Editing a minibinder against a DUF424 family protein

The target is a DUF424 family protein from Thermoprotei.

Target sequence: MNSKTCVVVLRVYIKVVEVDDGGSLRKVVGVCDEDLLGKVFRDGDLVLEINEEFFGGDIVEIDEAIALVESSNNVLAVGENIVSKLIEVGLAHPLAVNRISGIPYTIILRYES

Starting binder: MTFFVPVDMKNMIIYPPGGKIIIKNGEFDADLSKVPGVSEKLLKKVYREARYMYDSVIRPENQ

The predicted pose of the binder on its target:
Amino acid sequence: MNSKTCVVVLRVYIKVVEVDDGGSLRKVVGVCDEDLLGKVFRDGDLVLEINEEFFGGDIVEIDEAIALVESSNNVLAVGENIVSKLIEVGLAHPLAVNRISGIPYTIILRYES
Amino acid sequence: MTFFVPVDMKNMIIYPPGGKIIIKNGEFDADLSKVPGVSEKLLKKVYREARYMYDSVIRPENQ
Repeated sequence: MNSKTCVVVLRVYIKVVEVDDGGSLRKVVGVCDEDLLGKVFRDGDLVLEINEEFFGGDIVEIDEAIALVESSNNVLAVGENIVSKLIEVGLAHPLAVNRISGIPYTIILRYES
Repeated sequence: MTFFVPVDMKNMIIYPPGGKIIIKNGEFDADLSKVPGVSEKLLKKVYREARYMYDSVIRPENQ
């Protein structure tokens, strides 16, 4: 075995923002790939800004972020790594993924039955 | 159990279980008959919450 698989530890920024929704607190989660924080992407009509106010929280390994997403009601995920992982584990749907300047993003809402 | 509702705010589409709802200019326009069991109250909540997140990170080019 002369060439080993390059195991990259994928990390994301994740931040929980509490929003007062008419007398009850609601948590909103911003999660983005490690290399995207602070960047701005433009695609003709739209600007995607990965701002620190929404995403600038803790940096964690992607598997840890998945656990937080599973327990969250409102998630915005940005970046190929986190979006692909969310699809892989069944938390995101490819039809609801959009791209700006090649950067994928998706919004995931959770409701209990 | 927990059910996720994917939302495409770029194209203004909500994907509730078993359905597809198009949002036109802030209103639920077209195909509501194709989404059984989903209340208008729920849809307004989904739209409001999705719009908050979208507007936090995405804006028109010339704002």

Every structure and outcome here is computed from a prediction of the complex, and nothing has been measured in a laboratory.

What do V5A, P6N and E49R do to the starting binder? In its first strand, Val5 pairs backbones with target Leu109 and touches Tyr111, while Pro6 rests on target His93. Glu49, in the helix, bonds to target Arg26 and Tyr111 but lies near the like-charged Asp21.

The modelled interface improves, and this design becomes the incumbent. Ala5 keeps the pairing, Asn6 hydrogen-bonds to the target backbone at Leu91 and His93, and Arg49 forms a salt bridge with Asp21, though close to Arg26. The added bonds may help, but no edit can be credited alone.

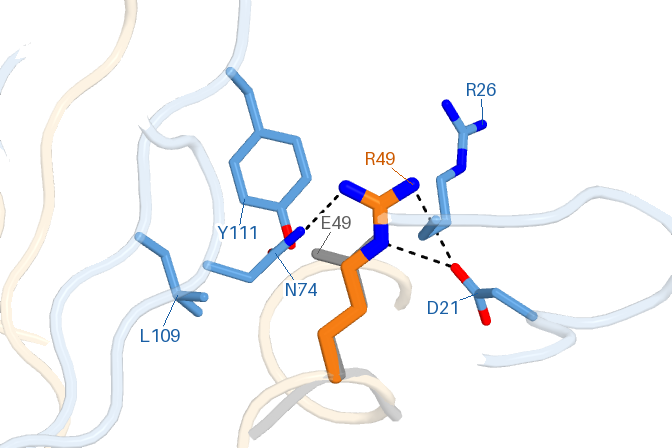
E49R near target Asp21, Arg26 and Tyr111, with the old side chain gray, the new one orange and target residues blue. Only one of the repeated predictions is pictured each time, with dashes for its possible hydrogen bonds; the text goes by what most predictions agree on, which may be fewer bonds.

How do F3D, F4K and N6S fare? Binder Phe3 pairs with target Tyr111, Phe4 lies against Leu91, Ile108 and Arg110, and Asn6 bonds to the Leu91–His93 loop.

They are predicted to be tolerated, and the incumbent stays. Asp3 forms a salt bridge with target Arg110, Lys4 bonds to the backbone around Glu70, and Ser6 holds His93. These gains may offset binder Met1 losing its pairing with target Ser113.

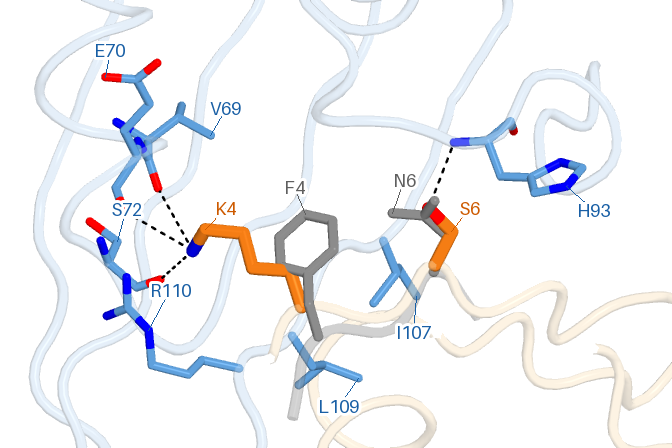
F4K and N6S near target Glu70, His93 and Arg110.

What about R49M alone? Binder Arg49 sits between target Asp21, which attracts it, and Arg26, which repels it.

The edit is predicted to boost binding greatly and is carried forward. Met49 nestles against target Asp21, Arg26 and Asn74. Between opposite charges, a flexible neutral chain plausibly fills the space without repelling either.

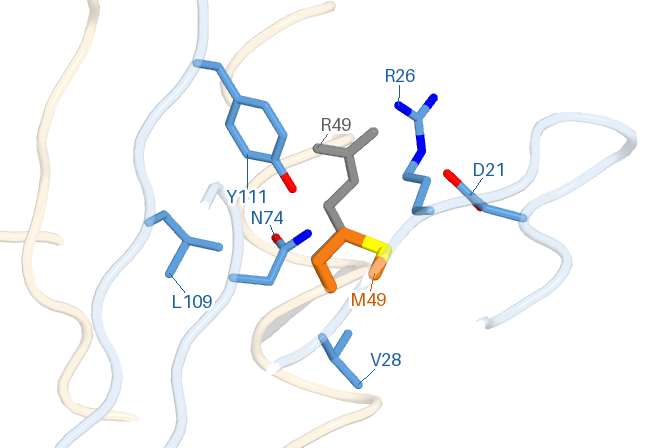
R49M among target Asp21, Arg26 and Asn74.

What follows from A5I, K45Y and A50L? Binder Ala5 pairs with target Leu109, helical Lys45 touches Arg26 and Tyr111, and Ala50 only grazes Ile107 and Leu109.

The modelled interface deteriorates sharply. All three larger side chains find contacts, but the backbone bonds from binder positions 3 and 5 to target Tyr111 and Leu109 disappear. Added bulk probably pries the paired strands apart.

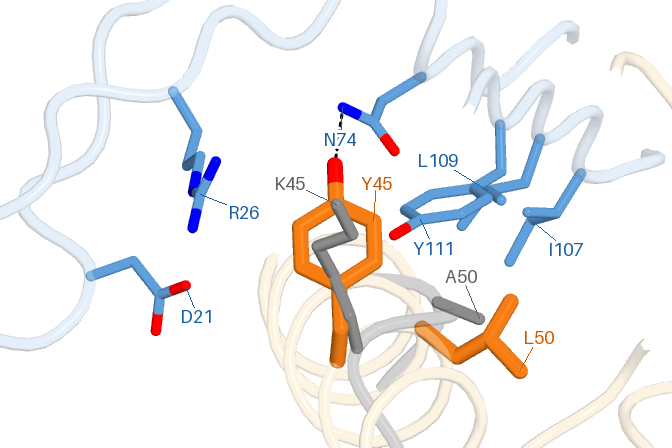
K45Y and A50L near target Asn74, Ile107 and Leu109.

And F4Y, A5V and V46F? Binder Phe4 covers target Leu91, Ile108 and Arg110, Ala5 pairs with Leu109, and helical Val46 touches Leu109 and Tyr111.

This set is predicted to diminish binding. The binder's first strand slips by two residues, so Val5 pairs with target Ile107 and Tyr4 moves to the Gly90–His93 stretch. Val5 held its place in the starting design, so the combination is the likelier cause.

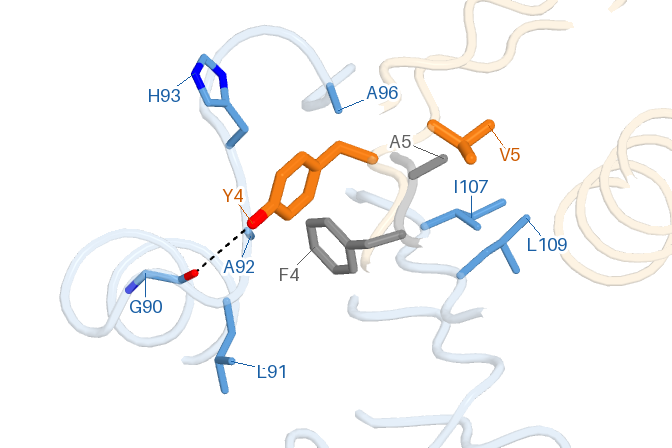
F4Y and A5V near target Leu91, His93 and Ile107, with the old binder laid onto the new pose.

Does M1E matter? The binder's Met1 bonds through its backbone to target Ser113.

The modelled interface is essentially unchanged, and the incumbent stands. Glu1 makes the same bonds, which need no particular side chain.

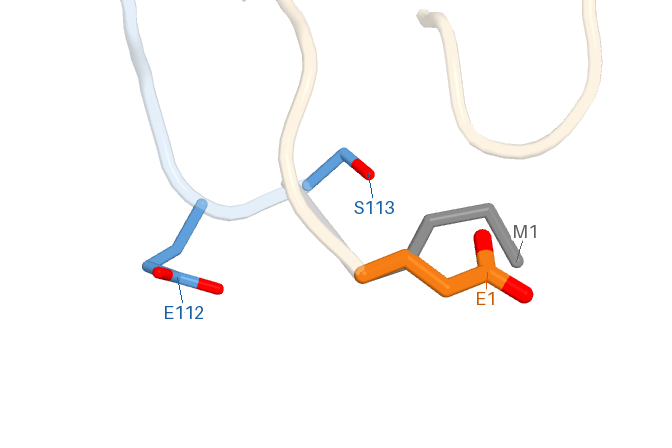
M1E beside target Glu112 and Ser113.

What does G37D do? Gly37, in a binder loop, makes a backbone hydrogen bond to target Ser113.

The edit is predicted to be tolerated but is not kept. Asp37 has no lasting contact with the target, suggesting that this peripheral bond contributes little.

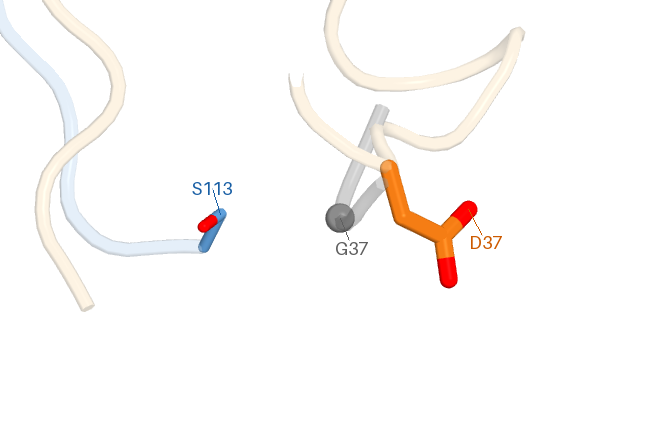
G37D near target Ser113.

How does a round of F4W, Y15I and Y54M turn out? Binder Phe4 lies on target Leu91, Ile108 and Arg110, Tyr15 in the second strand covers His93, Leu95 and Ala96, and helical Tyr54 meets Tyr105.

It is predicted to be severely damaging. Trp4 moves toward target Ala96 as the first strand again slips, and Met54 loses Tyr105, although Ile15 keeps its neighbours. An oversized ring at position 4 and the lost aromatic contact are both suspects.

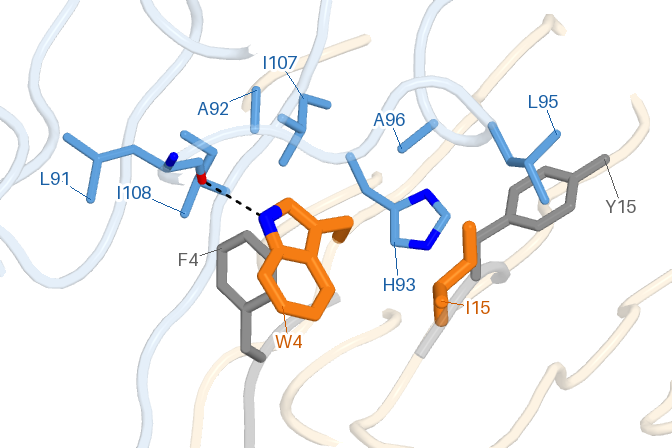
F4W and Y15I near target His93, Leu95 and Ala96, with the old binder laid onto the new pose.

What comes of M1E, N6Q and R59M? Binder Met1 pairs with target Ser113, and Asn6 bonds to Leu91 and His93. Arg59, in the last strand, pairs with target Val47 and forms a salt bridge with Glu49, near the like-charged Arg42.

The modelled interface deteriorates. Gln6 trades target Leu91 for Thr106, and Met59 keeps the pairing but loses the salt bridge. Since M1E alone was neutral, these two changes are the likelier causes.

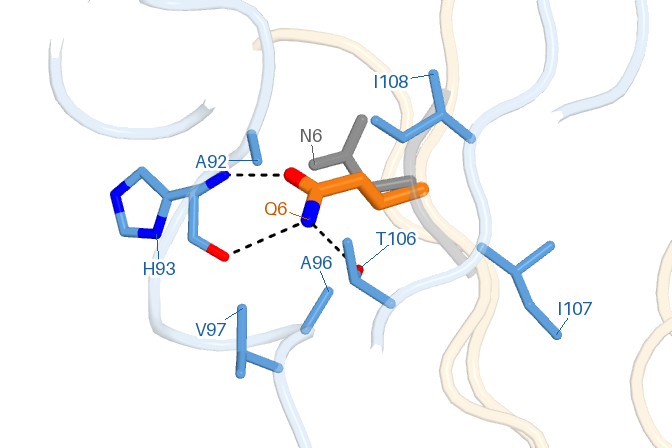
N6Q near target His93, Ala96 and Thr106.

What happens with A5D? Binder Ala5 pairs with target Leu109, in largely nonpolar surroundings.

Binding is predicted to diminish. Asp5 makes no steady contact, and the start of the strand leaves target Arg110 and Ser113. Burying a charge here is probably too costly, and aspartate is also a poor strand former.

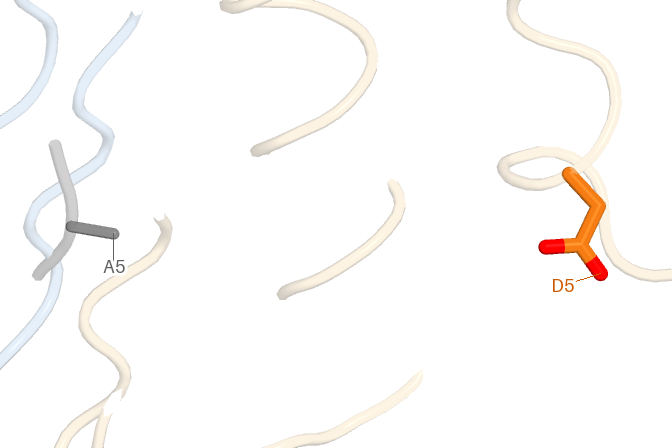
A5D, with the old binder laid onto the new pose and no target residue close enough to draw.

Where do V57A, I58M and E61I lead? At the binder's far end, Val57 fits against target Leu48, Phe54, Phe55 and Leu76, and Ile58 against Leu46, Leu48, Ile100 and Tyr105. Glu61 forms a salt bridge with target Arg42.

Together they are predicted to be damaging. Met58 keeps the same partners, but Ala57 reaches only Phe55 of that cluster, and Ile61 cannot make the salt bridge. Either loss could account for the result.

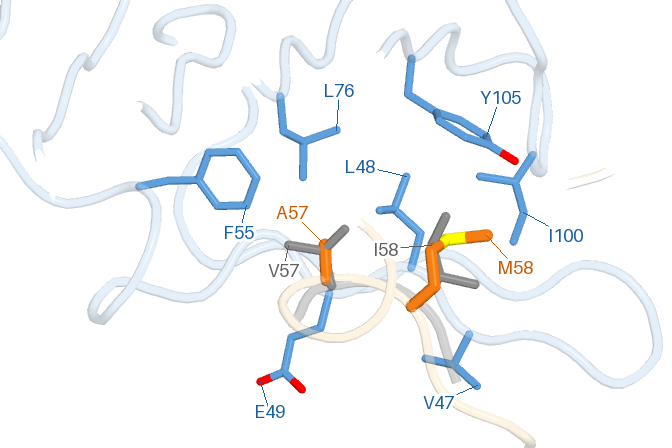
V57A and I58M near target Leu48, Phe55 and Tyr105.

How about T2L, R48K and V57E? Binder Thr2 touches target Arg110 and bonds to Glu112, helical Arg48 forms a salt bridge with Asp21, and Val57 occupies the cluster around Phe54.

Here the modelled interface deteriorates. Lys48 preserves the salt bridge, while Leu2 gives up the Glu112 bond. Glu57 bonds to target Asn51 but loses Leu48 and puts a charge against nonpolar residues, the likeliest cost.

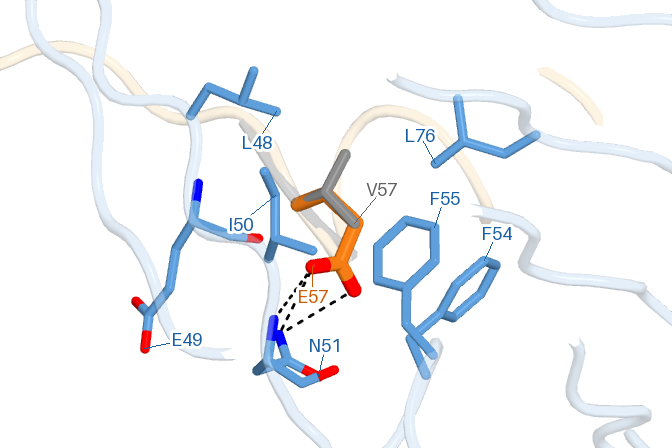
V57E near target Asn51, Phe54, Phe55 and Leu76.

What is the effect of P16L, V46I and M49R? Binder Pro16, in the second strand, has no steady target contact. Val46 touches target Leu109 and Tyr111, and Met49 lies by Asp21, Arg26 and Asn74.

The combination is predicted to be advantageous and becomes the incumbent. Leu16 reaches target Tyr111, and Ile46 keeps both partners. Arg49 now sits differently, away from Arg26, hydrogen-bonding to Asn74 and the backbone of Asn73 and Arg110. Arginine's value here seems to depend on its surroundings, though this round does not isolate it.

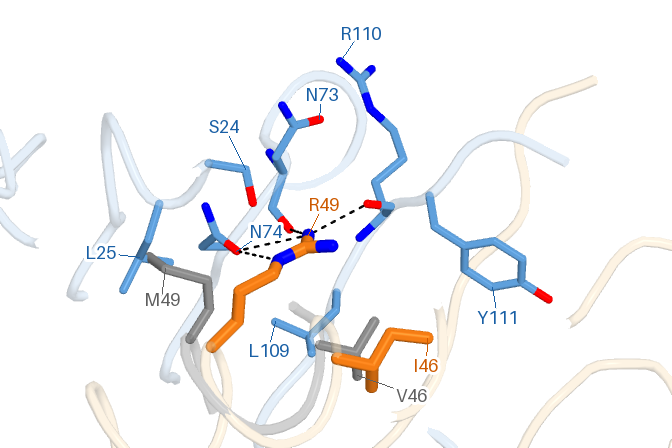
M49R and V46I near target Asn73, Asn74, Leu109 and Tyr111.

What do F3Y, N6Y and P60D bring? Binder Phe3 pairs with target Tyr111 and touches Ser113, Asn6 bonds to Leu91 and His93, and Pro60 merely brushes Asp45 to Val47.

The modelled interface holds level, so the incumbent remains. Tyr3 behaves like Phe3, and Asp60 touches target Leu46 but approaches the like-charged Asp45. Tyr6 lies along the Leu91–His93 loop, where packing may substitute for the hydrogen bonds.

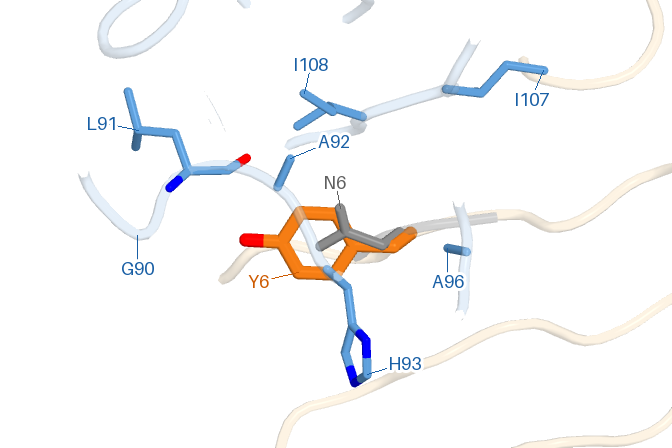
N6Y near target Leu91, Ala92, His93 and Ile108.

What of M1E, D29I and Y54F? Binder Met1 pairs with target Ser113, Asp29 in the fourth strand has no steady partner, and Tyr54 meets target Tyr105.

All three together are predicted to be tolerated, without replacing the incumbent. Glu1 and Phe54 keep their contacts, and Ile29 makes none, so the hydroxyl at position 54 appears dispensable.

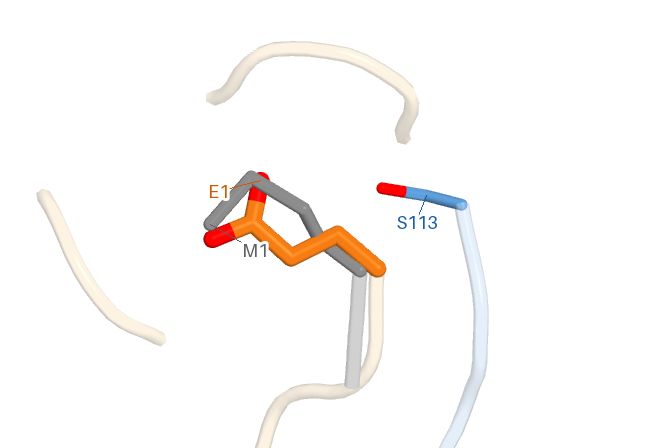
M1E beside target Ser113.

Does K45R change anything? In this incumbent, binder Lys45 has no steady contact with the target.

Predicted binding stays about the same, and the edit is left behind. Arg45 carries the same charge and likewise finds no partner.

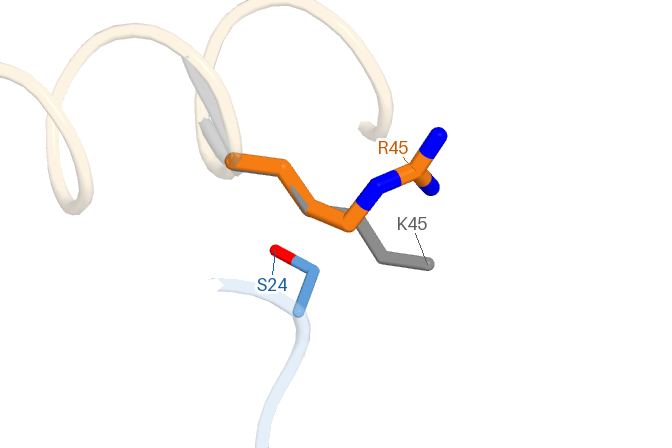
K45R near target Ser24.

And I46L? Binder Ile46 rests against target Leu109 and Tyr111.

The swap is predicted to be tolerated and is not adopted. Leu46 touches the same residues, so branching seems to matter little between these equally sized chains.

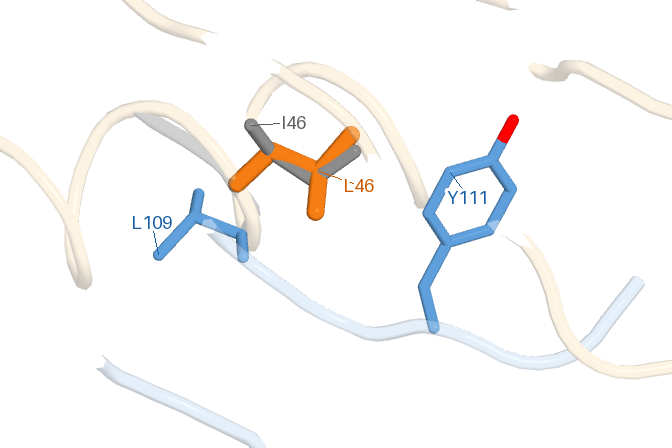
I46L against target Leu109 and Tyr111.

What results from M1P, N6L and Y15L? Binder Met1 pairs with target Ser113, Asn6 bonds to Leu91 and His93, and Tyr15 covers His93, Leu95 and Ala96.

The modelled interface deteriorates badly. The first strand slips, pairing Pro1 with target Tyr111, and neither Leu6 nor Leu15 touches His93. Losing that hold may let the strand slide.

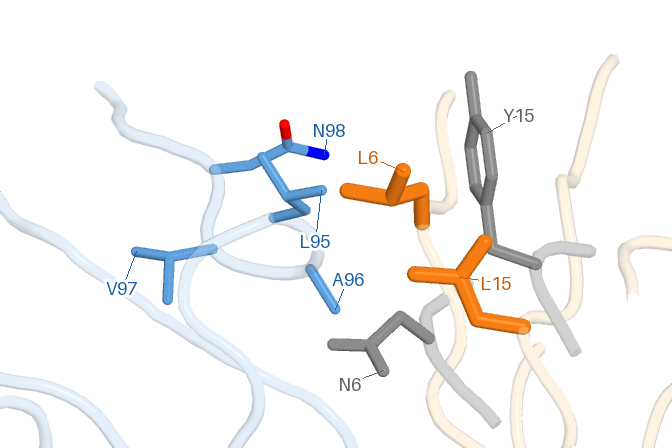
N6L and Y15L near target Leu95 and Ala96, with the old binder laid onto the new pose.

The best design overall comes from the round of P16L, V46I and M49R. It differs from the start by V5A, P6N, P16L, V46I and E49R, and its modelled interface is confident and greatly improved.

Final binder: MTFFANVDMKNMIIYLPGGKIIIKNGEFDADLSKVPGVSEKLLKKIYRRARYMYDSVIRPENQ

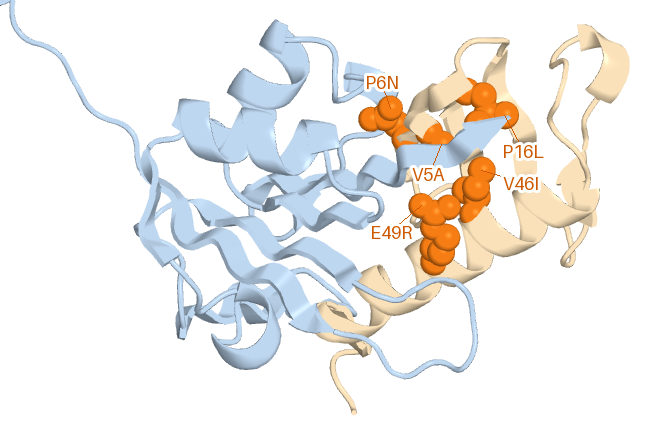
The final complex, with the target pale blue, the binder pale orange and side chains that differ from the start as orange spheres.

The predictions favor a binder that pairs with two target strands, using positions 1 to 7 along Ser113 to Ile107 and positions 57 to 61 along Glu49 to Asp45. The first strand does best with small, uncharged Ala5, while Asn6 and Tyr15 hold the His93 loop. Serine or tyrosine can also serve at position 6.

Between the strands, the favored design puts medium nonpolar chains at 16 and 46 against target Tyr111, Met53 and Val57 in the cluster around Phe54 and Leu76, Ile58 by Leu46 and Ile100, and an aromatic ring at 54 against Tyr105. Binder Arg48, Arg59 and Glu61 complement target Asp21, Glu49 and Arg42. Position 49 suits methionine, or arginine when it can reach target Asn74 and stay clear of Arg26.

The predictions argue against aspartate at position 5 and, less directly because the edits came in groups, against added bulk around the first strand and a small or charged residue at 57. Above all, they favor keeping the first strand in place, since every design in which it slipped fared worse.